# Side-chain changes in a minibinder against a DUF3572 family protein

The target was a DUF3572 family protein, or possibly one domain of it.

Target sequence: MQQDQAEALAVQALAFIASDPELLPRFLSLTGIEADQIRQAAREPGFLAGVLQFILAHEPTLIRFSEETQTDPALVSRALNALPFGDNRYEQSI

Starting binder: QAAAAFLLAFLLRQVIRMTQNYLRRPARGGRSDEEEIRRLLEILIDVLEEYLEEEERERRRRRRQ

All structures and binding effects described here were computed, and none was measured.

## 1. L44→F, I45→T

Changing binder L44→F and I45→T made the modelled interaction weaker, and the starting design remained the parent. In helix 2, L44 had packed against target L14 and A15, and I45 against target I38, R39 and A42. The candidate had no reliable pose, so crowding by phenylalanine and lost nonpolar surface at threonine were only possibilities.

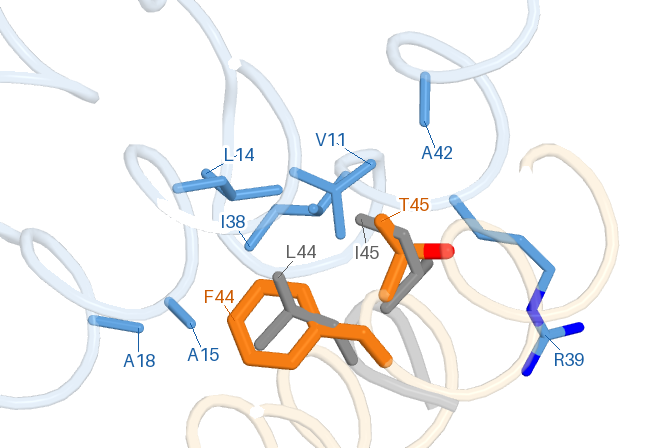
I45→T and L44→F near target L14, A15, I38 and A42, with old side chains gray, new ones orange and target residues blue. Here and below, any dashes link polar atoms that lie close in one sampled model; the text counts only contacts that most of the models share.

## 2. T19→A, E34→R

The pair T19→A and E34→R was predicted to be neutral and was not kept. In helix 1, A19 settled against target Q12, which threonine had only grazed. R34 replaced a like-charge approach to target D4 with a salt bridge. These favorable-looking contacts did not explain the flat result.

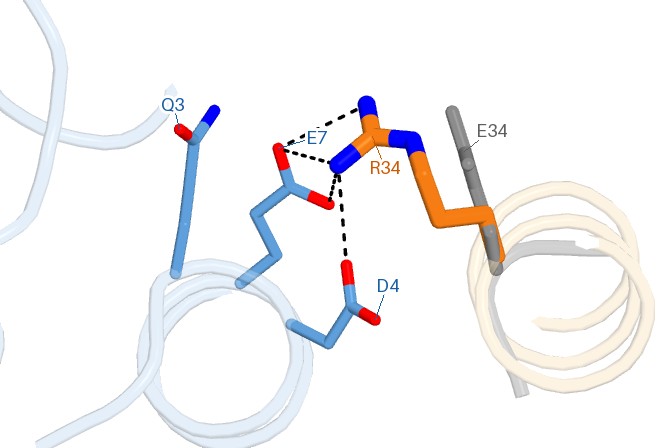
E34→R beside target Q3, D4 and E7.

## 3. L44→W, L52→F

With L44→W and L52→F, computed binding fell sharply, and the parent stayed. The leucines had rested on target L14 and A15, and on target L28 and A35, respectively. No credible complex emerged, suggesting too little room for at least one ring.

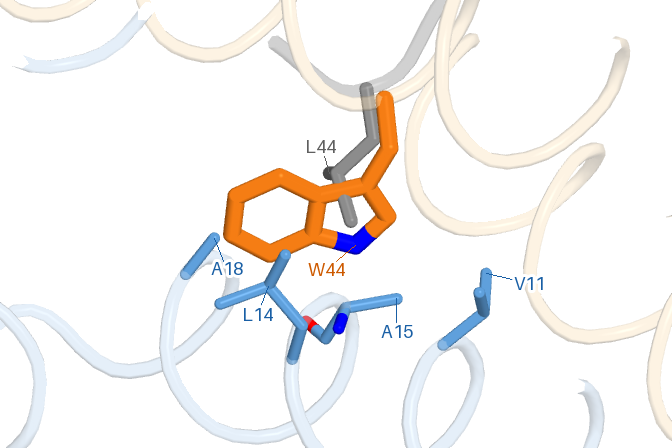
L44→W near target V11, L14, A15 and A18.

## 4. T19→A, P26→A

Computed binding went up with T19→A and P26→A, giving a new parent. A19 again met target Q12, while A26 reached target Q5, where proline had made no lasting contact. Binder Y22 gained a hydrogen bond to target D4, and binder V15 and L23 added packing. Since T19→A had brought no gain in candidate 2, removing proline from helix 1 was the likelier cause, though it was not tested alone.

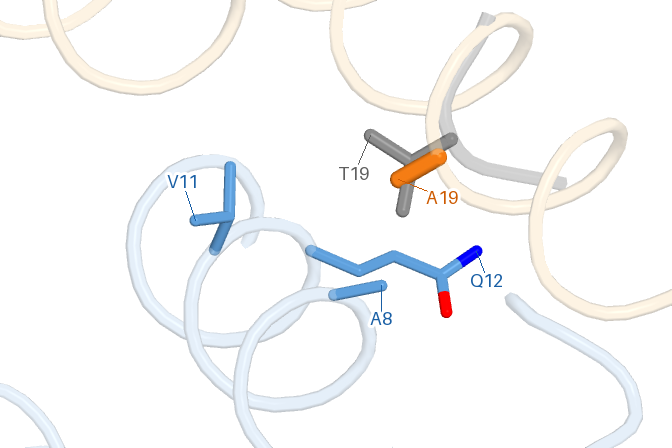
T19→A beside target A8, V11 and Q12.

## 5. A9→R, Q20→R, E34→R, L41→Y

Together, A9→R, Q20→R, E34→R and L41→Y strengthened the modelled interaction and were carried forward. Leucine 41 had packed only on target V11; tyrosine also reached target A42, F47 and L48 and hydrogen-bonded to the A42 backbone. R34 turned repulsion from target E7 into a salt bridge. R9 and R20 only brushed the target, and Q20's hydrogen bond to the target T69 backbone was lost. Tyrosine's reach was a plausible contributor, but was not isolated.

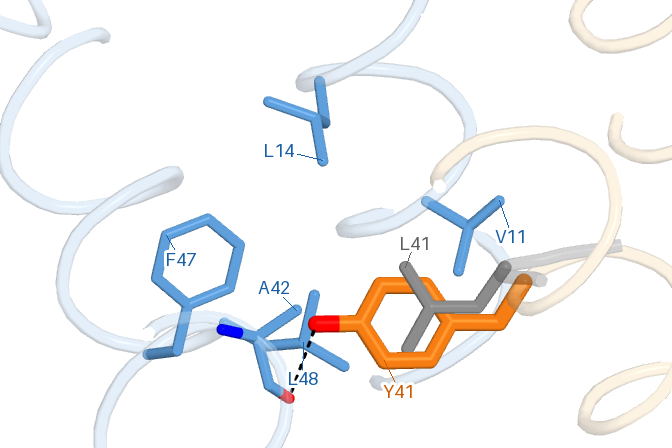
L41→Y among target V11, A42, F47 and L48.

## 6. A19→L, R34→E, Y41→A, E49→D

The combination A19→L, R34→E, Y41→A and E49→D was predicted to be strongly deleterious and was dropped. No dependable pose was found. The changes removed the tyrosine ring, returned an acid to the neighborhood of target E7, added bulk beside target Q12 and shortened a partner of target R39.

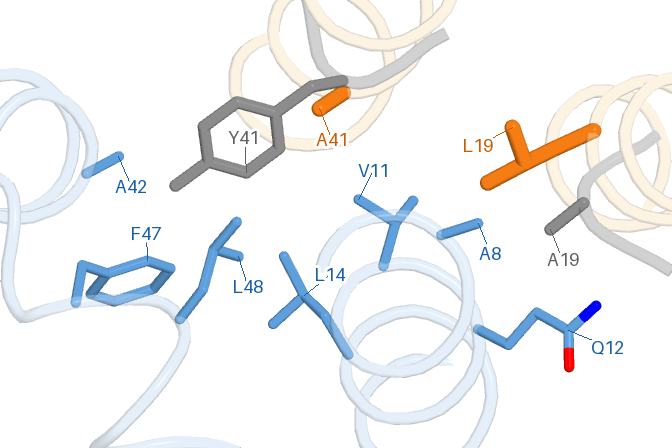
Y41→A and A19→L near target V11, Q12, A42 and F47.

## 7. L44→I, D46→T, L48→Q, L52→I

After L44→I, D46→T, L48→Q and L52→I, the modelled interaction was much weaker, leaving the parent in place. Binder D46 had paired with target R39, and the three leucines had covered a nonpolar stretch including target L14, L24, L28 and I38. With no trustworthy pose, lost charge, added polarity and altered branching all remained possible causes.

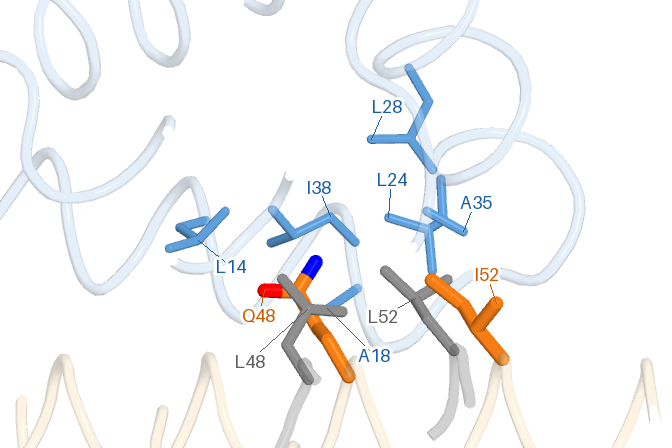
L52→I and L48→Q near target L24, L28, A35 and I38.

## 8. S32→R, R34→Y, L48→Y

Computed binding dropped steeply with S32→R, R34→Y and L48→Y, and none was retained. The complex could not be modelled with confidence. Loop residue S32 had only skimmed target D4, but tyrosine at 34 could not keep the salt bridge to target E7, and at 48 it may have crowded target L24 and I38.

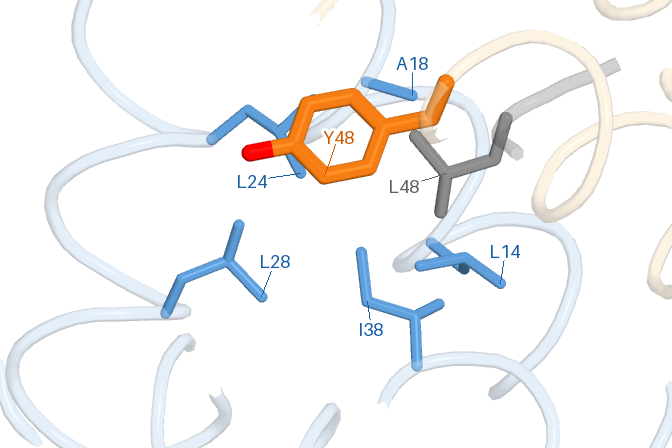
L48→Y near target L14, L24 and I38.

## 9. L12→I, E49→D

L12→I with E49→D left computed binding about level, so the parent stood. I12 added target A15 to the existing contacts with target A18 and S19. The shorter D49 kept the salt bridge to target R39 but stopped packing against it, and binder L40 lost target V11.

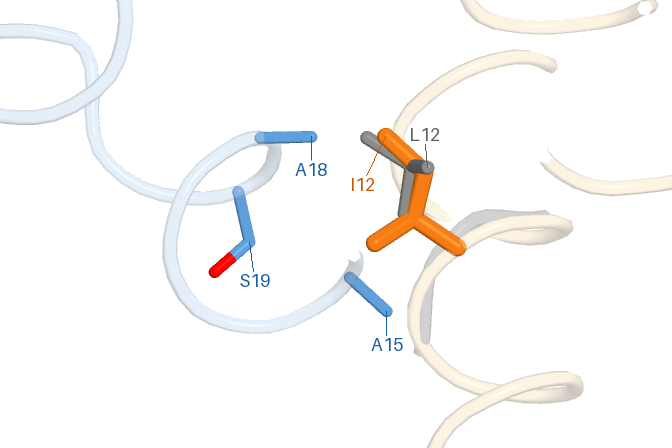
L12→I beside target A15, A18 and S19.

## 10. L12→H, V15→Y, I16→V, L44→K

The changes L12→H, V15→Y, I16→V and L44→K were predicted to be very harmful and were discarded. The original residues had enclosed target A15 and its neighbors in nonpolar side chains. No reliable pose resulted; a lysine charge facing target V11 and L14 was one plausible cause.

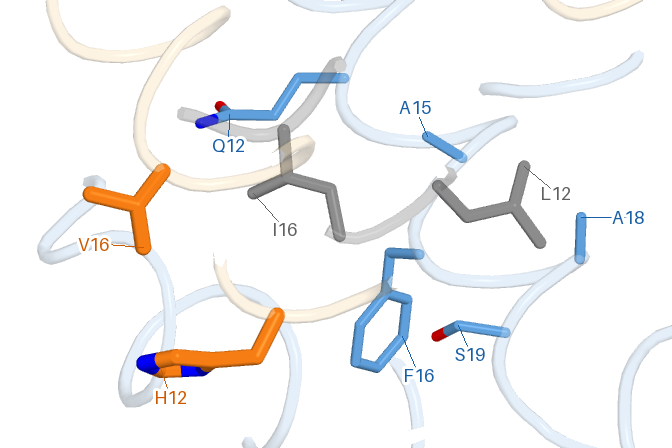
I16→V and L12→H near target Q12, A15, F16 and A18, with the candidate laid onto the parent's pose.

## 11. Q1→S, L12→I, I37→L

Q1→S, L12→I and I37→L were predicted to be beneficial and defined the next parent. Position 1 stayed clear of the target, and I12 again picked up target A15. L37 added target D4 to its packing on target E7 and A8, although binder Y41 lost target F47. Because L12→I had been part of a neutral pair, L37 may have mattered more.

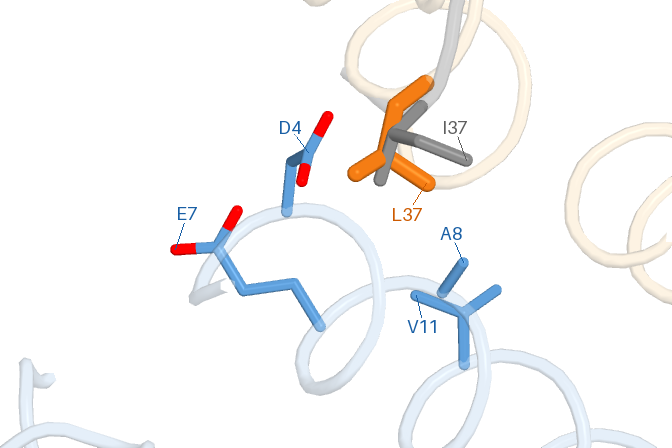
I37→L beside target D4, E7, A8 and V11.

## 12. R20→F, L37→P, I45→F

Introducing R20→F, L37→P and I45→F greatly weakened the modelled interaction, and the parent was kept. The candidate lacked a convincing pose. Proline probably disturbed helix 2, while the phenylalanines removed R20's hydrogen bond to target Q70 and added bulk against target R39 and A42.

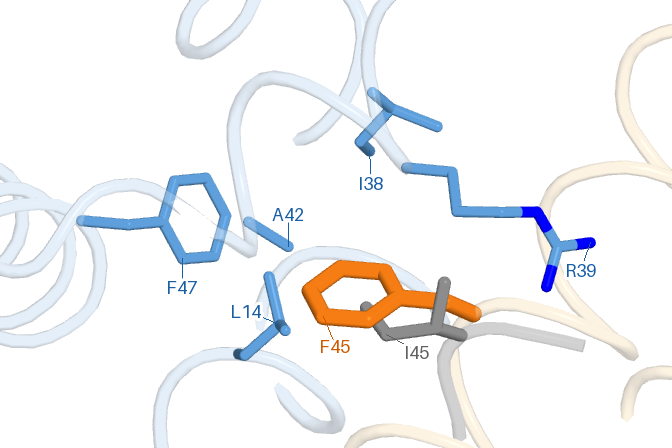
I45→F near target I38, R39, A42 and F47.

## 13. I16→Q, Y22→V, L23→Y, E49→D

Computed binding went down with I16→Q, Y22→V, L23→Y and E49→D, which were set aside. Q16 lost the packing and backbone hydrogen bond to target Q12. V22 gave up the hydrogen bond to target D4 and hardly reached target A8, while Y23 kept leucine's partners. The salt bridges from binder positions 49 and 34 also disappeared. These losses apparently outweighed a few new helix 1 contacts.

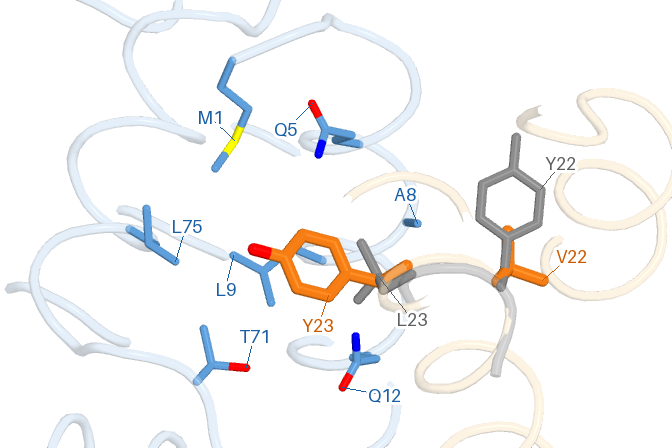
L23→Y and Y22→V near target Q5, A8 and L9.

## 14. I12→V, R13→K, L23→I, A26→I

The modelled interaction grew stronger with I12→V, R13→K, L23→I and A26→I, and this candidate became the parent. V12 kept isoleucine's contacts, and position 13 remained off the interface. I23 held target A8 and L9 but released target Q5, which the larger I26 covered along with target D4. Binder Y22 and L37 lost their contacts with target D4, and binder L48 traded target I38 for L14. This mixed exchange did not clearly explain the gain.

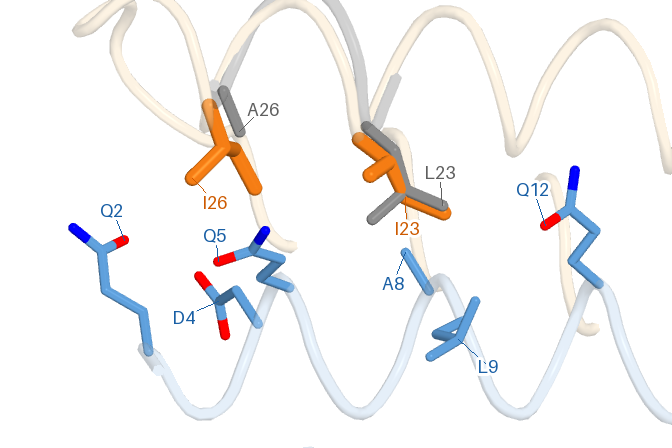
L23→I and A26→I near target D4, Q5, A8 and L9.

## 15. I23→F, Y41→F, E49→D

I23→F, Y41→F and E49→D were predicted to be highly deleterious and were not adopted. F23 additionally reached target M1 and Q5, and D49 kept its salt bridge. F41 still packed well but, lacking a hydroxyl, lost the hydrogen bond to the target A42 backbone. Binder V15 lost target A15 and binder I16 lost target Q12, so either the missing hydroxyl or a displaced helix 1 could have been responsible.

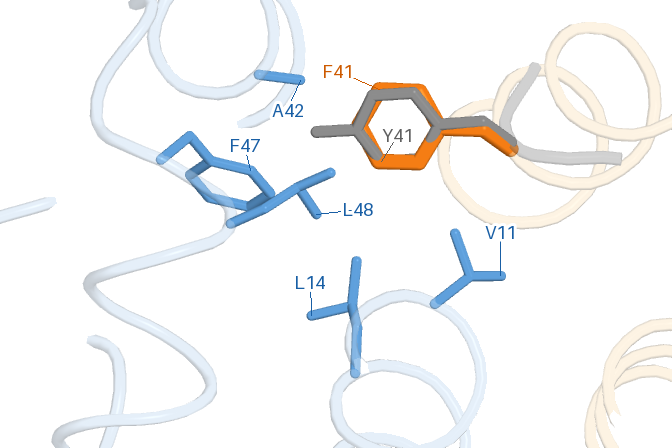
Y41→F among target V11, A42, F47 and L48.

## 16. A19→K, R20→A, I26→V, L40→I

A large fall in computed binding followed A19→K, R20→A, I26→V and L40→I, so the parent was unchanged. K19 and A20 made no stable target contact, V26 moved from target D4 and Q5 to A8, and I40 scarcely met target V11. Binder V15 and I16 again lost target A15 and Q12, suggesting that helix 1 had shifted.

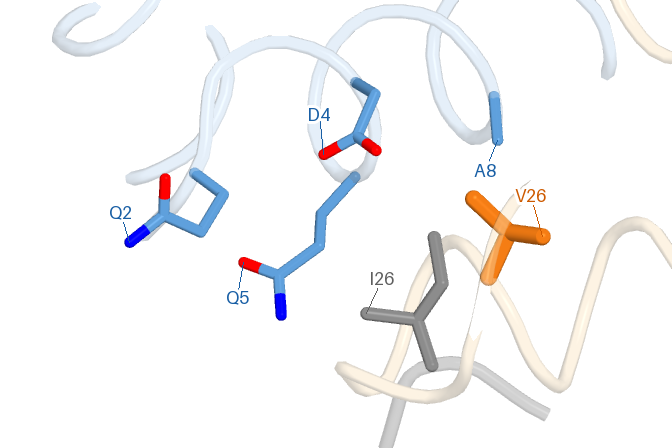
I26→V near target D4, Q5 and A8.

## 17. L8→P, Y22→F, R24→K, E42→D

The set L8→P, Y22→F, R24→K and E42→D made the modelled interaction far weaker and was rejected. F22 still packed on target A8, but K24 lost the hydrogen bond to target Q70, and D42 the salt bridge to target R39. Binder L40 and L44 both released target V11. Proline replaced a residue with little target contact, but may have destabilized helix 1.

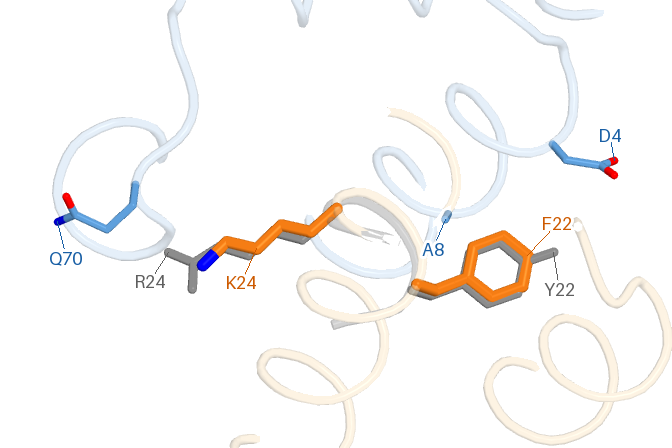
Y22→F and R24→K near target D4, A8 and Q70.

## 18. S32→G, E49→D

S32→G and E49→D were predicted to be harmless but no better, and the parent was retained. Glycine gave up serine's hydrogen bond to target D4, while D49 preserved its packing on target I38 and its salt bridge to target R39. The loop hydrogen bond thus seemed dispensable.

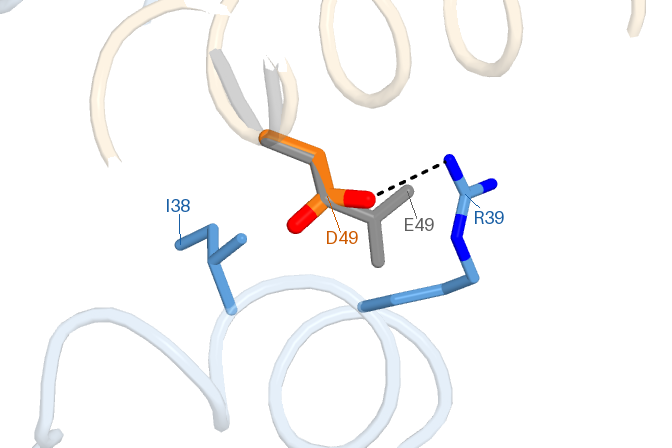
E49→D beside target I38 and R39.

## The best design and what the predictions favor

Candidate 14 was the best overall, with a confidently modelled interface and much stronger predicted binding than the start.

Final binder: SAAAAFLLRFLVKQVIRMARNYIRRIARGGRSDREELRRLYEILIDVLEEYLEEEERERRRRRRQ

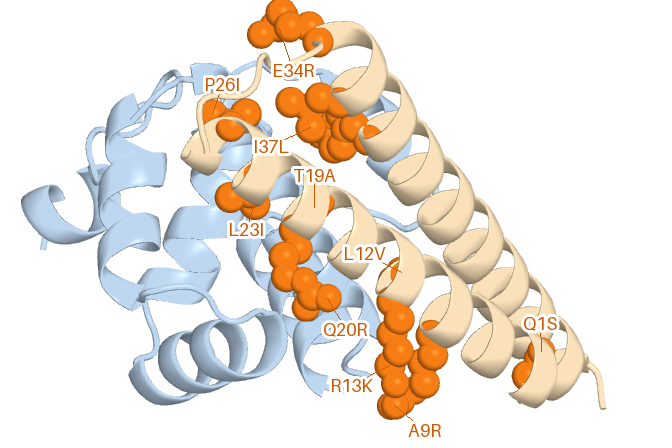
The final complex, with the target pale blue, the binder pale orange and side chains that differ from the start as orange spheres.

The predictions favored aliphatic residues at binder positions 37, 40, 44, 45, 48 and 52, covering the target surface around A8, V11, L14, L24, L28 and I38. Tyrosine suited binder position 41, where it combined packing with a hydrogen bond to the target A42 backbone. In helix 1, they favored aliphatic residues at 12, 15, 16, 23 and 26, along target Q5 to S19, with alanine at 19 and an aromatic ring at 22.

At the edges, the best design placed binder R34 against target D4 and E7, binder R24 against target Q70, and acids at binder 42, 46 and 49 around target R39. Aspartate could stand in for glutamate at 49.

Since changes always came in groups, the cautions are inferences. The predictions argued against helical prolines, aromatic rings at binder 23, 44, 45, 48 or 52, polar side chains in the nonpolar contact strip, and large residues at binder 19.